The surface this binder covers is a largely hydrophobic patch of helices and adjoining loops, edged by acidic side chains and a C-terminal tail. It belongs to an excisionase-family DNA binding domain from Ruegeria, and the binder is a helical minibinder of 79 residues. Every structure and every effect on binding here comes from computation, not experiment.

Target: MDFAGNHNTRPRATDVSGAVTYTGMSRSTLYEEMKAGRLKYVKIGNSTRLEYDELDRWFNQVAEPAA

Starting binder: MSVSERAVAVVELFKRQGASPLDERFYLSLVEAVKAAGNVSLEEAVEILERRKESYENSPFRMMFADLINDFIEELLRQ

From binder helix 2, Pro21, Leu22 and Phe26 together cover target Tyr22, Thr23, Phe59 and Ala63, while Arg25 pairs with target Asp56. Helix 3 follows the target's tail at Pro65 and Ala66. Binder Phe61, in a loop, joins Met64 and Phe65 of helix 4 around target Met25 and Val62. Each design makes one substitution in the incumbent, the best design so far.

## Design 1: Leu68Met

The predicted affinity with Leu68Met is improved. Neither side chain at this helix 4 position keeps a steady hold on the target, so the contacts do not explain the gain. Met68 is carried forward.

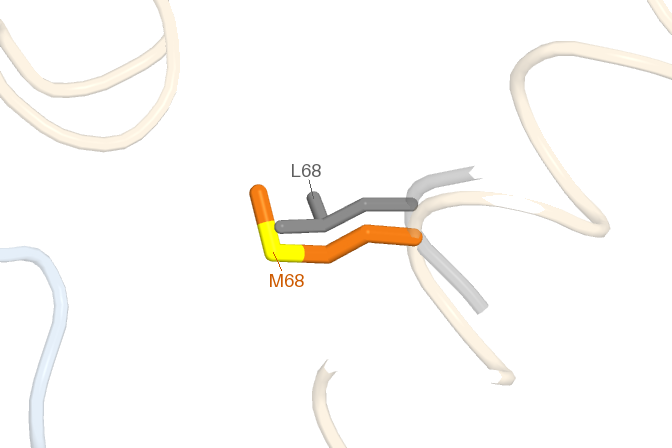
Leu68Met, with the old side chain gray and the new one orange; target residues, blue in these close-ups, are too distant to appear here. Each close-up shows one of several predicted models, with close polar atoms joined by dashes; the text goes by what most predictions agree on, which may be fewer bonds.

## Design 2: Leu22Phe

Basically, Leu22Phe pushes predicted binding downward. Binder Leu22 rests against target Tyr22, Thr23 and Phe59 and shares a backbone hydrogen bond with that tyrosine. Phenylalanine also reaches target Leu55 and Trp58, but the bond is lost, perhaps because the ring displaces the backbone. Leucine stays.

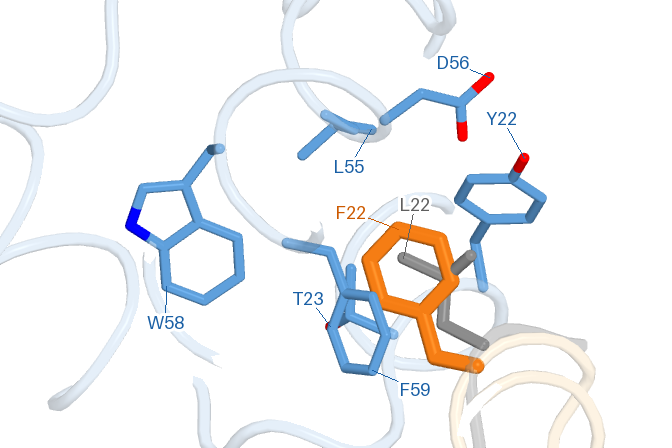
Leu22Phe among target Tyr22, Thr23, Leu55, Trp58 and Phe59.

## Design 3: Phe26Gln

The computed outcome of Phe26Gln is a greatly destabilized complex. The helix 2 ring lies against target Phe59 and Ala63, whereas the glutamine variant cannot be placed reliably. A polar amide is probably poor cover for this nonpolar surface.

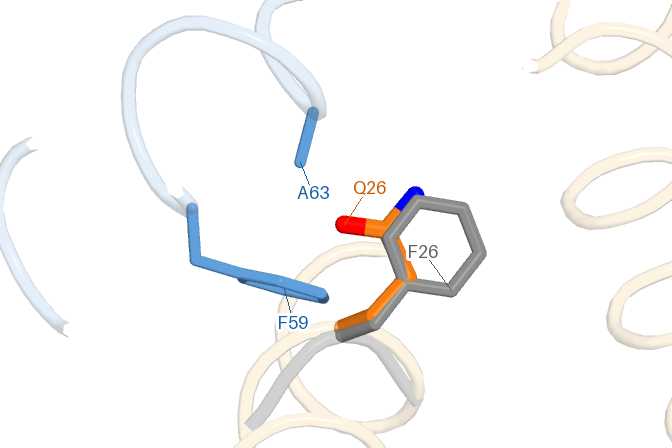
Phe26Gln beside target Phe59 and Ala63.

## Design 4: Arg25Lys

Our model suggests that Arg25Lys hinders recognition of the target. On helix 2, arginine forms a salt bridge with target Asp56. The shorter lysine keeps the charge but hydrogen-bonds to target Asn60 instead, an exchange that may be unfavorable in this particular incumbent.

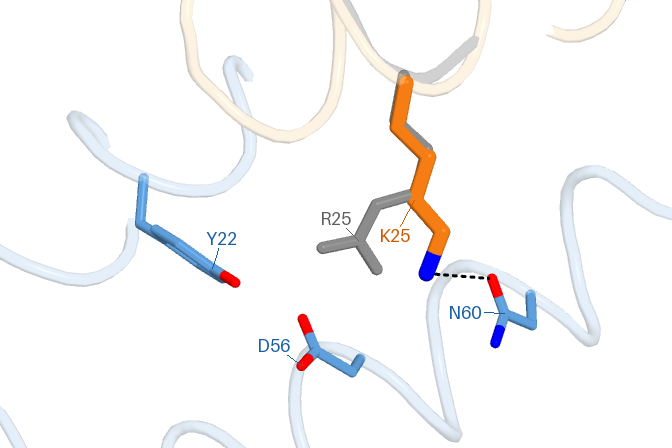
Arg25Lys with target Tyr22, Asp56 and Asn60.

## Design 5: Ser55Ile

Following Ser55Ile, the binder is expected to bind far less tightly. Ser55, in helix 3, nestles against target Pro65 and Ala66, and its backbone hydrogen-bonds to that of Ala66. Isoleucine yields no dependable binding arrangement, plausibly because its branched bulk keeps the backbones apart.

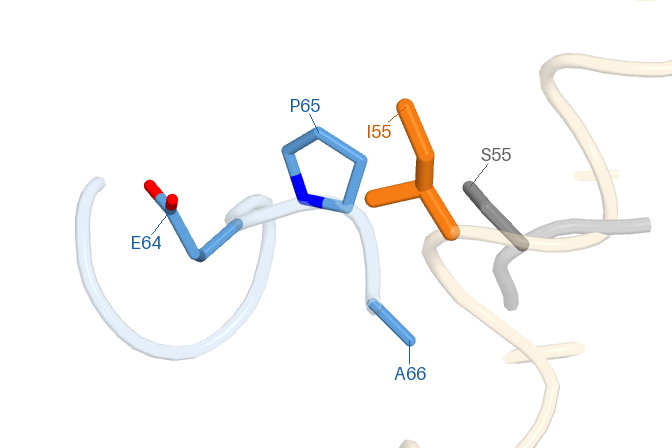
Ser55Ile laid onto the earlier design's pose, beside target Glu64, Pro65 and Ala66.

## Design 6: Ser20Thr

Predicted affinity with Ser20Thr is severely compromised. Ser20, in the loop before helix 2, only grazes the target from Thr21 to Gly24, yet threonine leaves the binder's placement uncertain. Since the hydroxyl survives, the added methyl group is the likely difficulty.

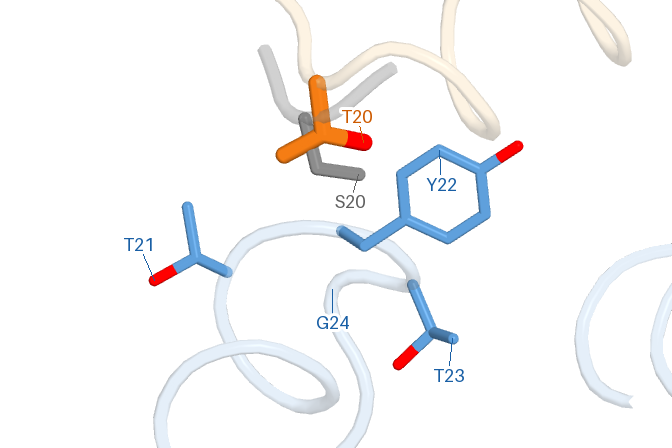
Ser20Thr alongside target Thr21, Tyr22, Thr23 and Gly24.

## Design 7: Pro21Trp

Pro21Trp pushes modelled binding sharply downward. Pro21 leans on target Tyr22, and with tryptophan no convincing complex emerges. Compact, rigid proline suits the start of helix 2, and a large indole may spoil both that geometry and the fit.

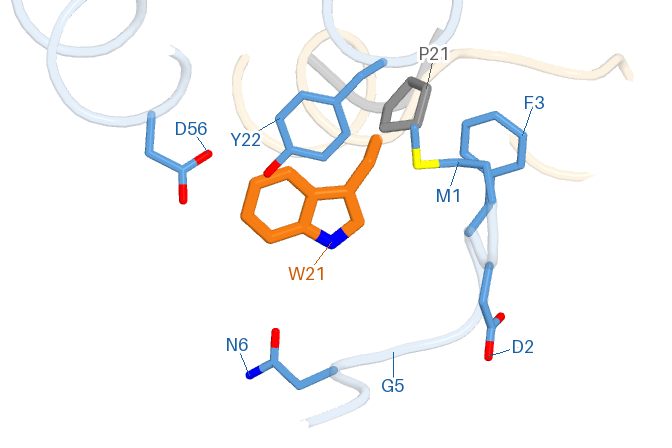
Pro21Trp with target Tyr22, Asp56 and N-terminal residues including Phe3.

## Design 8: Ser20Val

Ser20Val strongly destabilizes the computed complex. Serine's light touch near target Thr23 and Gly24 gives way to an unresolved binding mode. Valine resembles threonine in shape but lacks the hydroxyl, so their shared result points toward crowding.

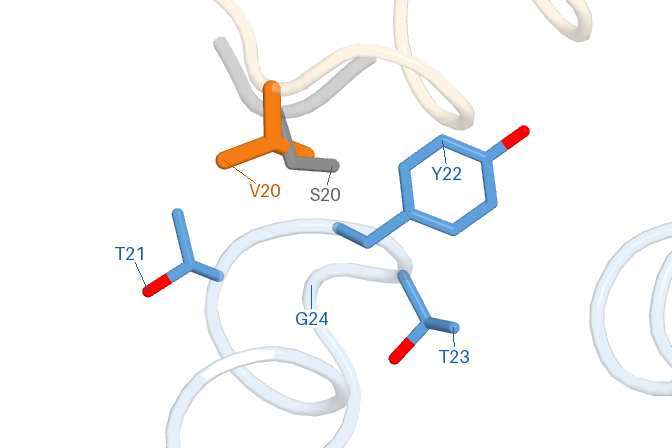
Ser20Val next to target Thr21 through Gly24.

## Design 9: Ser20Leu

The model suggests that Ser20Leu greatly hinders recognition. Where serine skims the same target stretch, leucine again gives no trustworthy placement. It branches farther from the backbone than valine or threonine, so size, more than branch position, seems to be the problem. Serine stays.

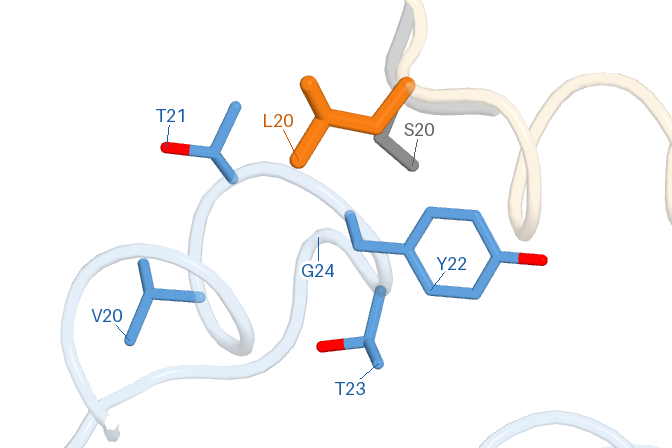
Ser20Leu laid onto the earlier design's pose, near target Val20 through Gly24.

## Design 10: Arg25Tyr

Following Arg25Tyr, the binder is predicted to bind about as tightly as the incumbent. The salt bridge to target Asp56 disappears, and neutral tyrosine finds no lasting partner. The binder also sits differently, so this is no clean test of the salt bridge's value. The incumbent is unchanged.

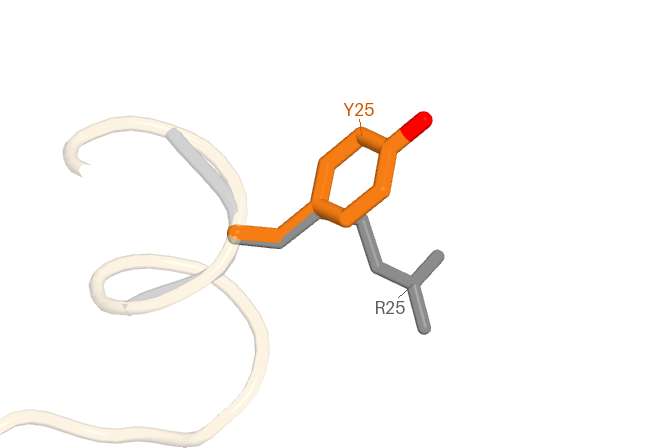
Arg25Tyr, with the old binder laid onto the new pose and no target residue near enough to draw.

## Design 11: Phe65Gln

Computed affinity with Phe65Gln is badly compromised. Phe65 of helix 4 covers target Val62 and Ala63, while glutamine makes no persistent contact and the binder shifts position. As at binder position 26, small nonpolar target side chains appear to need a hydrophobic partner.

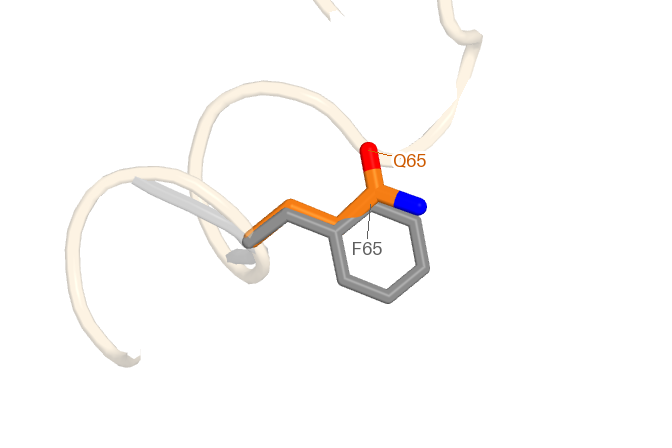
Phe65Gln, with the old binder superimposed on the new pose and no target residue in drawing range.

## Design 12: Ser55Gly

Basically, Ser55Gly pushes predicted binding upward. Glycine keeps the backbone hydrogen bond to target Ala66 but gives up serine's packing against Pro65 and Ala66, and binder Arg52 also leaves Pro65. Taken with the isoleucine result, this suggests that an unobstructed backbone matters more here than side-chain contact. Gly55 joins Met68 in the incumbent.

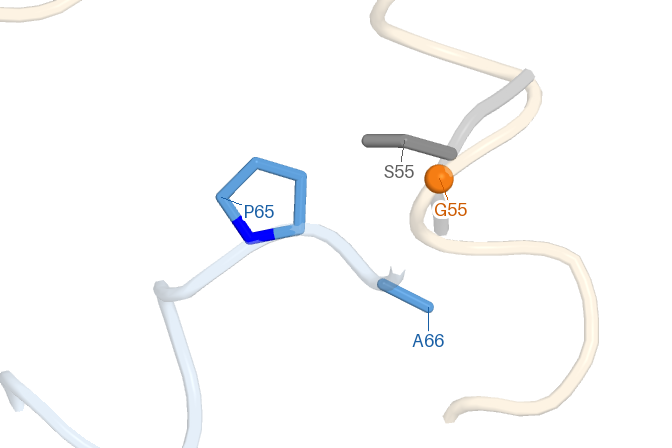
Ser55Gly beside target Pro65 and Ala66.

## Design 13: Phe61Val

The modelled outcome of Phe61Val is a far less stable complex. The loop's phenylalanine spans target Thr29, Glu33 and Val62, whereas valine meets Met25, Thr29 and Trp58. Binder Arg62 gains packing against target Val62 and hydrogen bonds to the backbone of Gln61 and Val62, but these apparently cannot replace the broad ring.

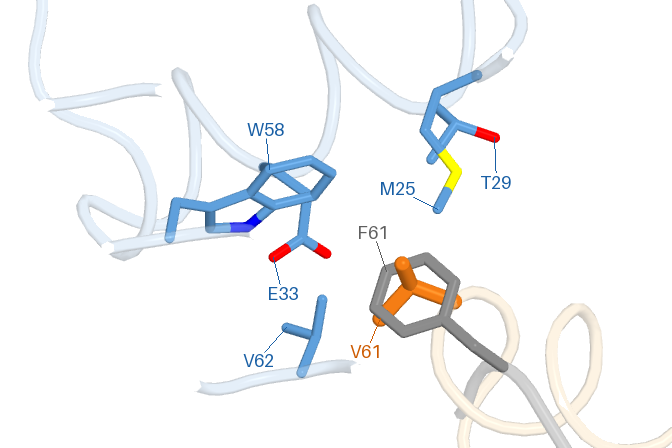
Phe61Val among target Met25, Thr29, Glu33, Trp58 and Val62.

## Design 14: Asp23Ser

Our model suggests that Asp23Ser enhances recognition of the target. Both side chains, early in helix 2, merely brush target Thr23 and Gly24, so contacts do not account for the difference. Possibly a small neutral residue is easier to shield from water here than a carboxylate. Ser23 is carried forward with Gly55 and Met68.

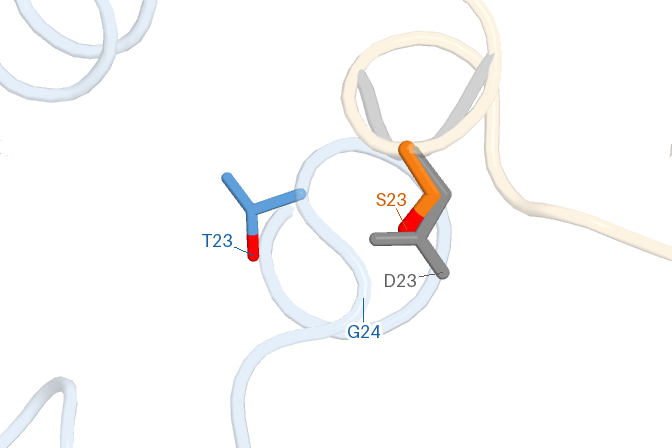
Asp23Ser near target Thr23 and Gly24.

## Design 15: Leu22Ile

Following Leu22Ile, much looser binding is expected. Isoleucine still meets target Tyr22, Thr23 and Phe59, but loses the backbone hydrogen bond to Tyr22. Binder Ser20 also loses a bond that it makes in the incumbent to the backbone of target Gly24, while binder Phe61 gains contact with target Trp58. Branching beside the backbone may misalign the start of helix 2.

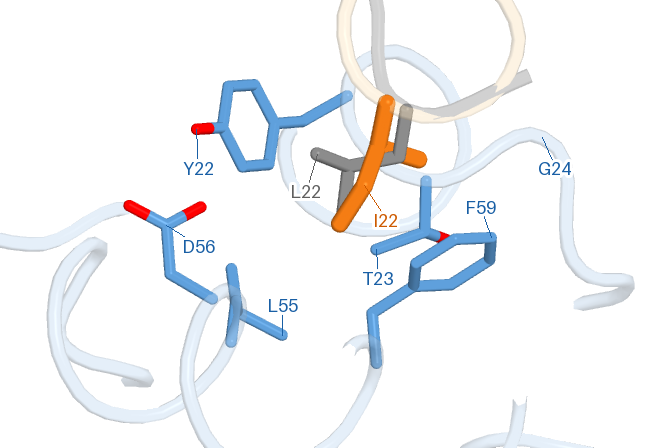
Leu22Ile with target Tyr22, Thr23, Gly24 and Phe59.

## Design 16: Tyr56Thr

Predicted affinity with Tyr56Thr is heavily compromised. Tyr56 of helix 3 lies over target Ala63 and Pro65 and hydrogen-bonds to the Ala63 backbone. The threonine variant has no well-defined placement, and although it retains a hydroxyl, it probably lacks the ring's reach and surface.

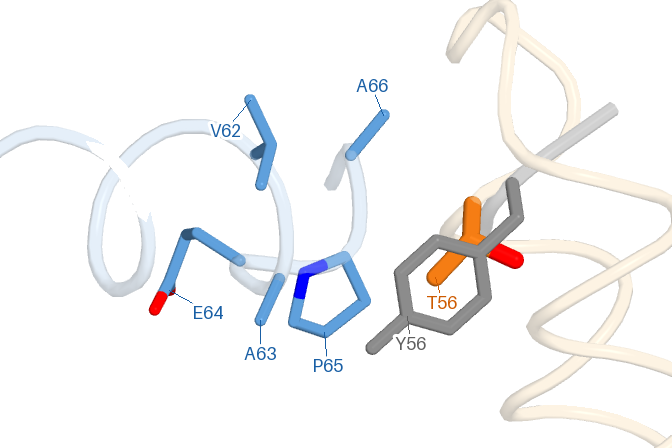
Tyr56Thr laid onto the earlier design's pose, beside target Val62 through Ala66.

## Design 17: Leu22Gln

Leu22Gln drives computed binding steeply downward. Glutamine preserves leucine's packing partners and backbone bond, and adds a hydrogen bond to target Asp56. Binder Arg25 also gains a bond to target Asn60, and binder Phe61 reaches target Met25. These contacts do not explain the loss, though burying an amide beside target Phe59 may cost more than they return.

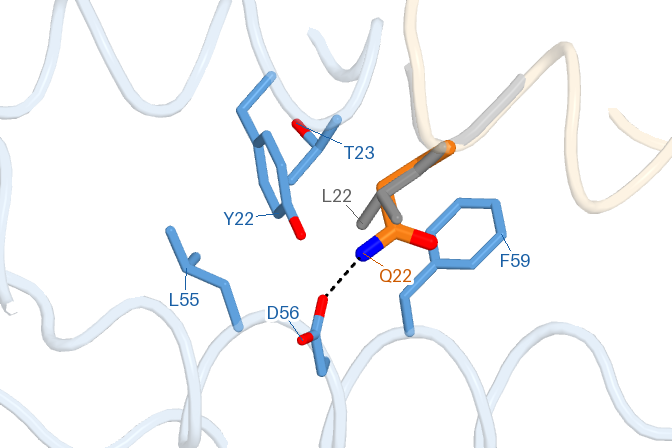
Leu22Gln among target Tyr22, Thr23, Asp56 and Phe59.

## Design 18: Phe61Ile

Phe61Ile greatly destabilizes the predicted complex. Isoleucine retains target Thr29, Glu33 and Val62 as neighbors and adds Met25 and Trp58, while binder Arg62 hydrogen-bonds to the target backbone at Val62 and Glu64. Together with valine, this suggests that the site prefers a flat aromatic ring to a branched aliphatic group.

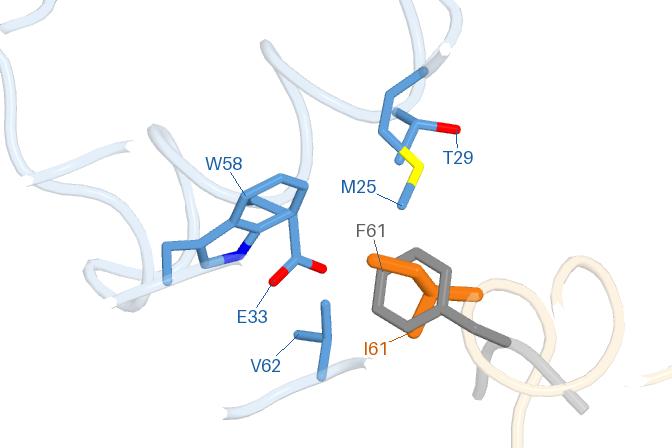
Phe61Ile among target Met25, Thr29, Glu33, Trp58 and Val62.

## Design 19: Arg25Lys

The model suggests that Arg25Lys, made in the present incumbent, has little effect on recognition. The salt bridge to target Asp56 goes, and lysine only skims target Asn60. The same substitution was unfavorable before Gly55 and Ser23 arrived, so its effect may depend on the surrounding sequence. Arginine stays.

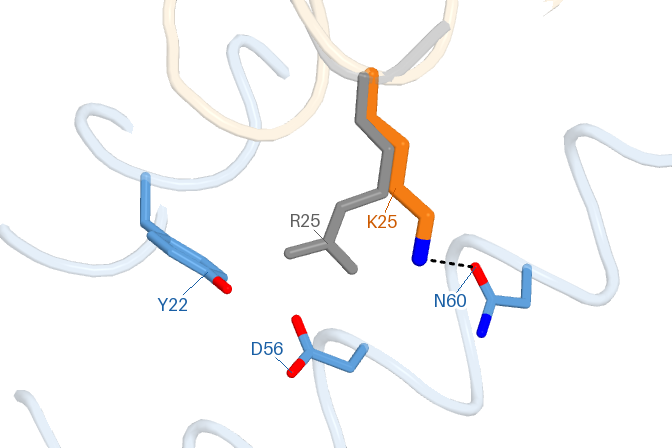
Arg25Lys near target Tyr22, Asp56 and Asn60.

## What this target wants

The best design overall is design 14, which combines Leu68Met, Ser55Gly and Asp23Ser. It is predicted to bind far better than the starting binder, and its interface is modelled with confidence.

Final binder: MSVSERAVAVVELFKRQGASPLSERFYLSLVEAVKAAGNVSLEEAVEILERRKEGYENSPFRMMFADMINDFIEELLRQ

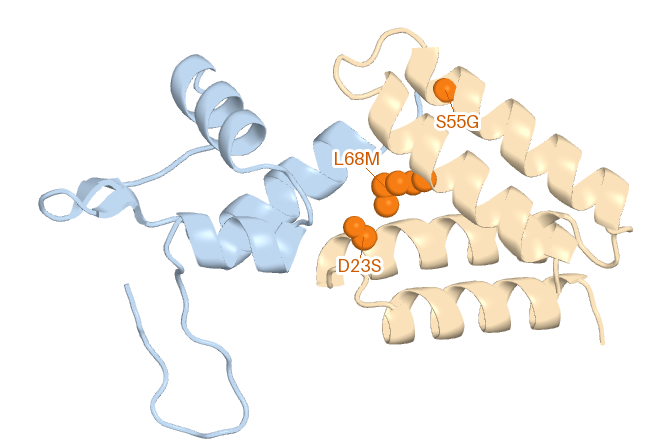
The whole final complex, with the target pale blue, the binder pale orange and side chains that differ from the start as orange spheres.

The predictions favor an interface carried by aromatic binder residues: Phe26 over target Phe59 and Ala63, Tyr56 over Ala63 and Pro65, Phe61 across Thr29, Glu33 and Val62, and Phe65 over Val62 and Ala63. Against target Tyr22 they favor binder Pro21 and Leu22, the leucine combining nonpolar packing with a backbone hydrogen bond.

Where the binder approaches the target's backbone, the predictions favor small residues: Ser20 and Ser23 beside target Thr23 and Gly24, and Gly55 beside target Ala66. Binder Met68 is preferred for reasons the contacts leave open, and the Arg25 salt bridge seems useful only in some contexts.

The changes to avoid, on these predictions, are added bulk at binder positions 20, 21 and 55, a different shape or a polar group at 22, and smaller or polar replacements for the interface rings. Extra contacts alone are a poor guide, since several designs gain them and still lose predicted affinity.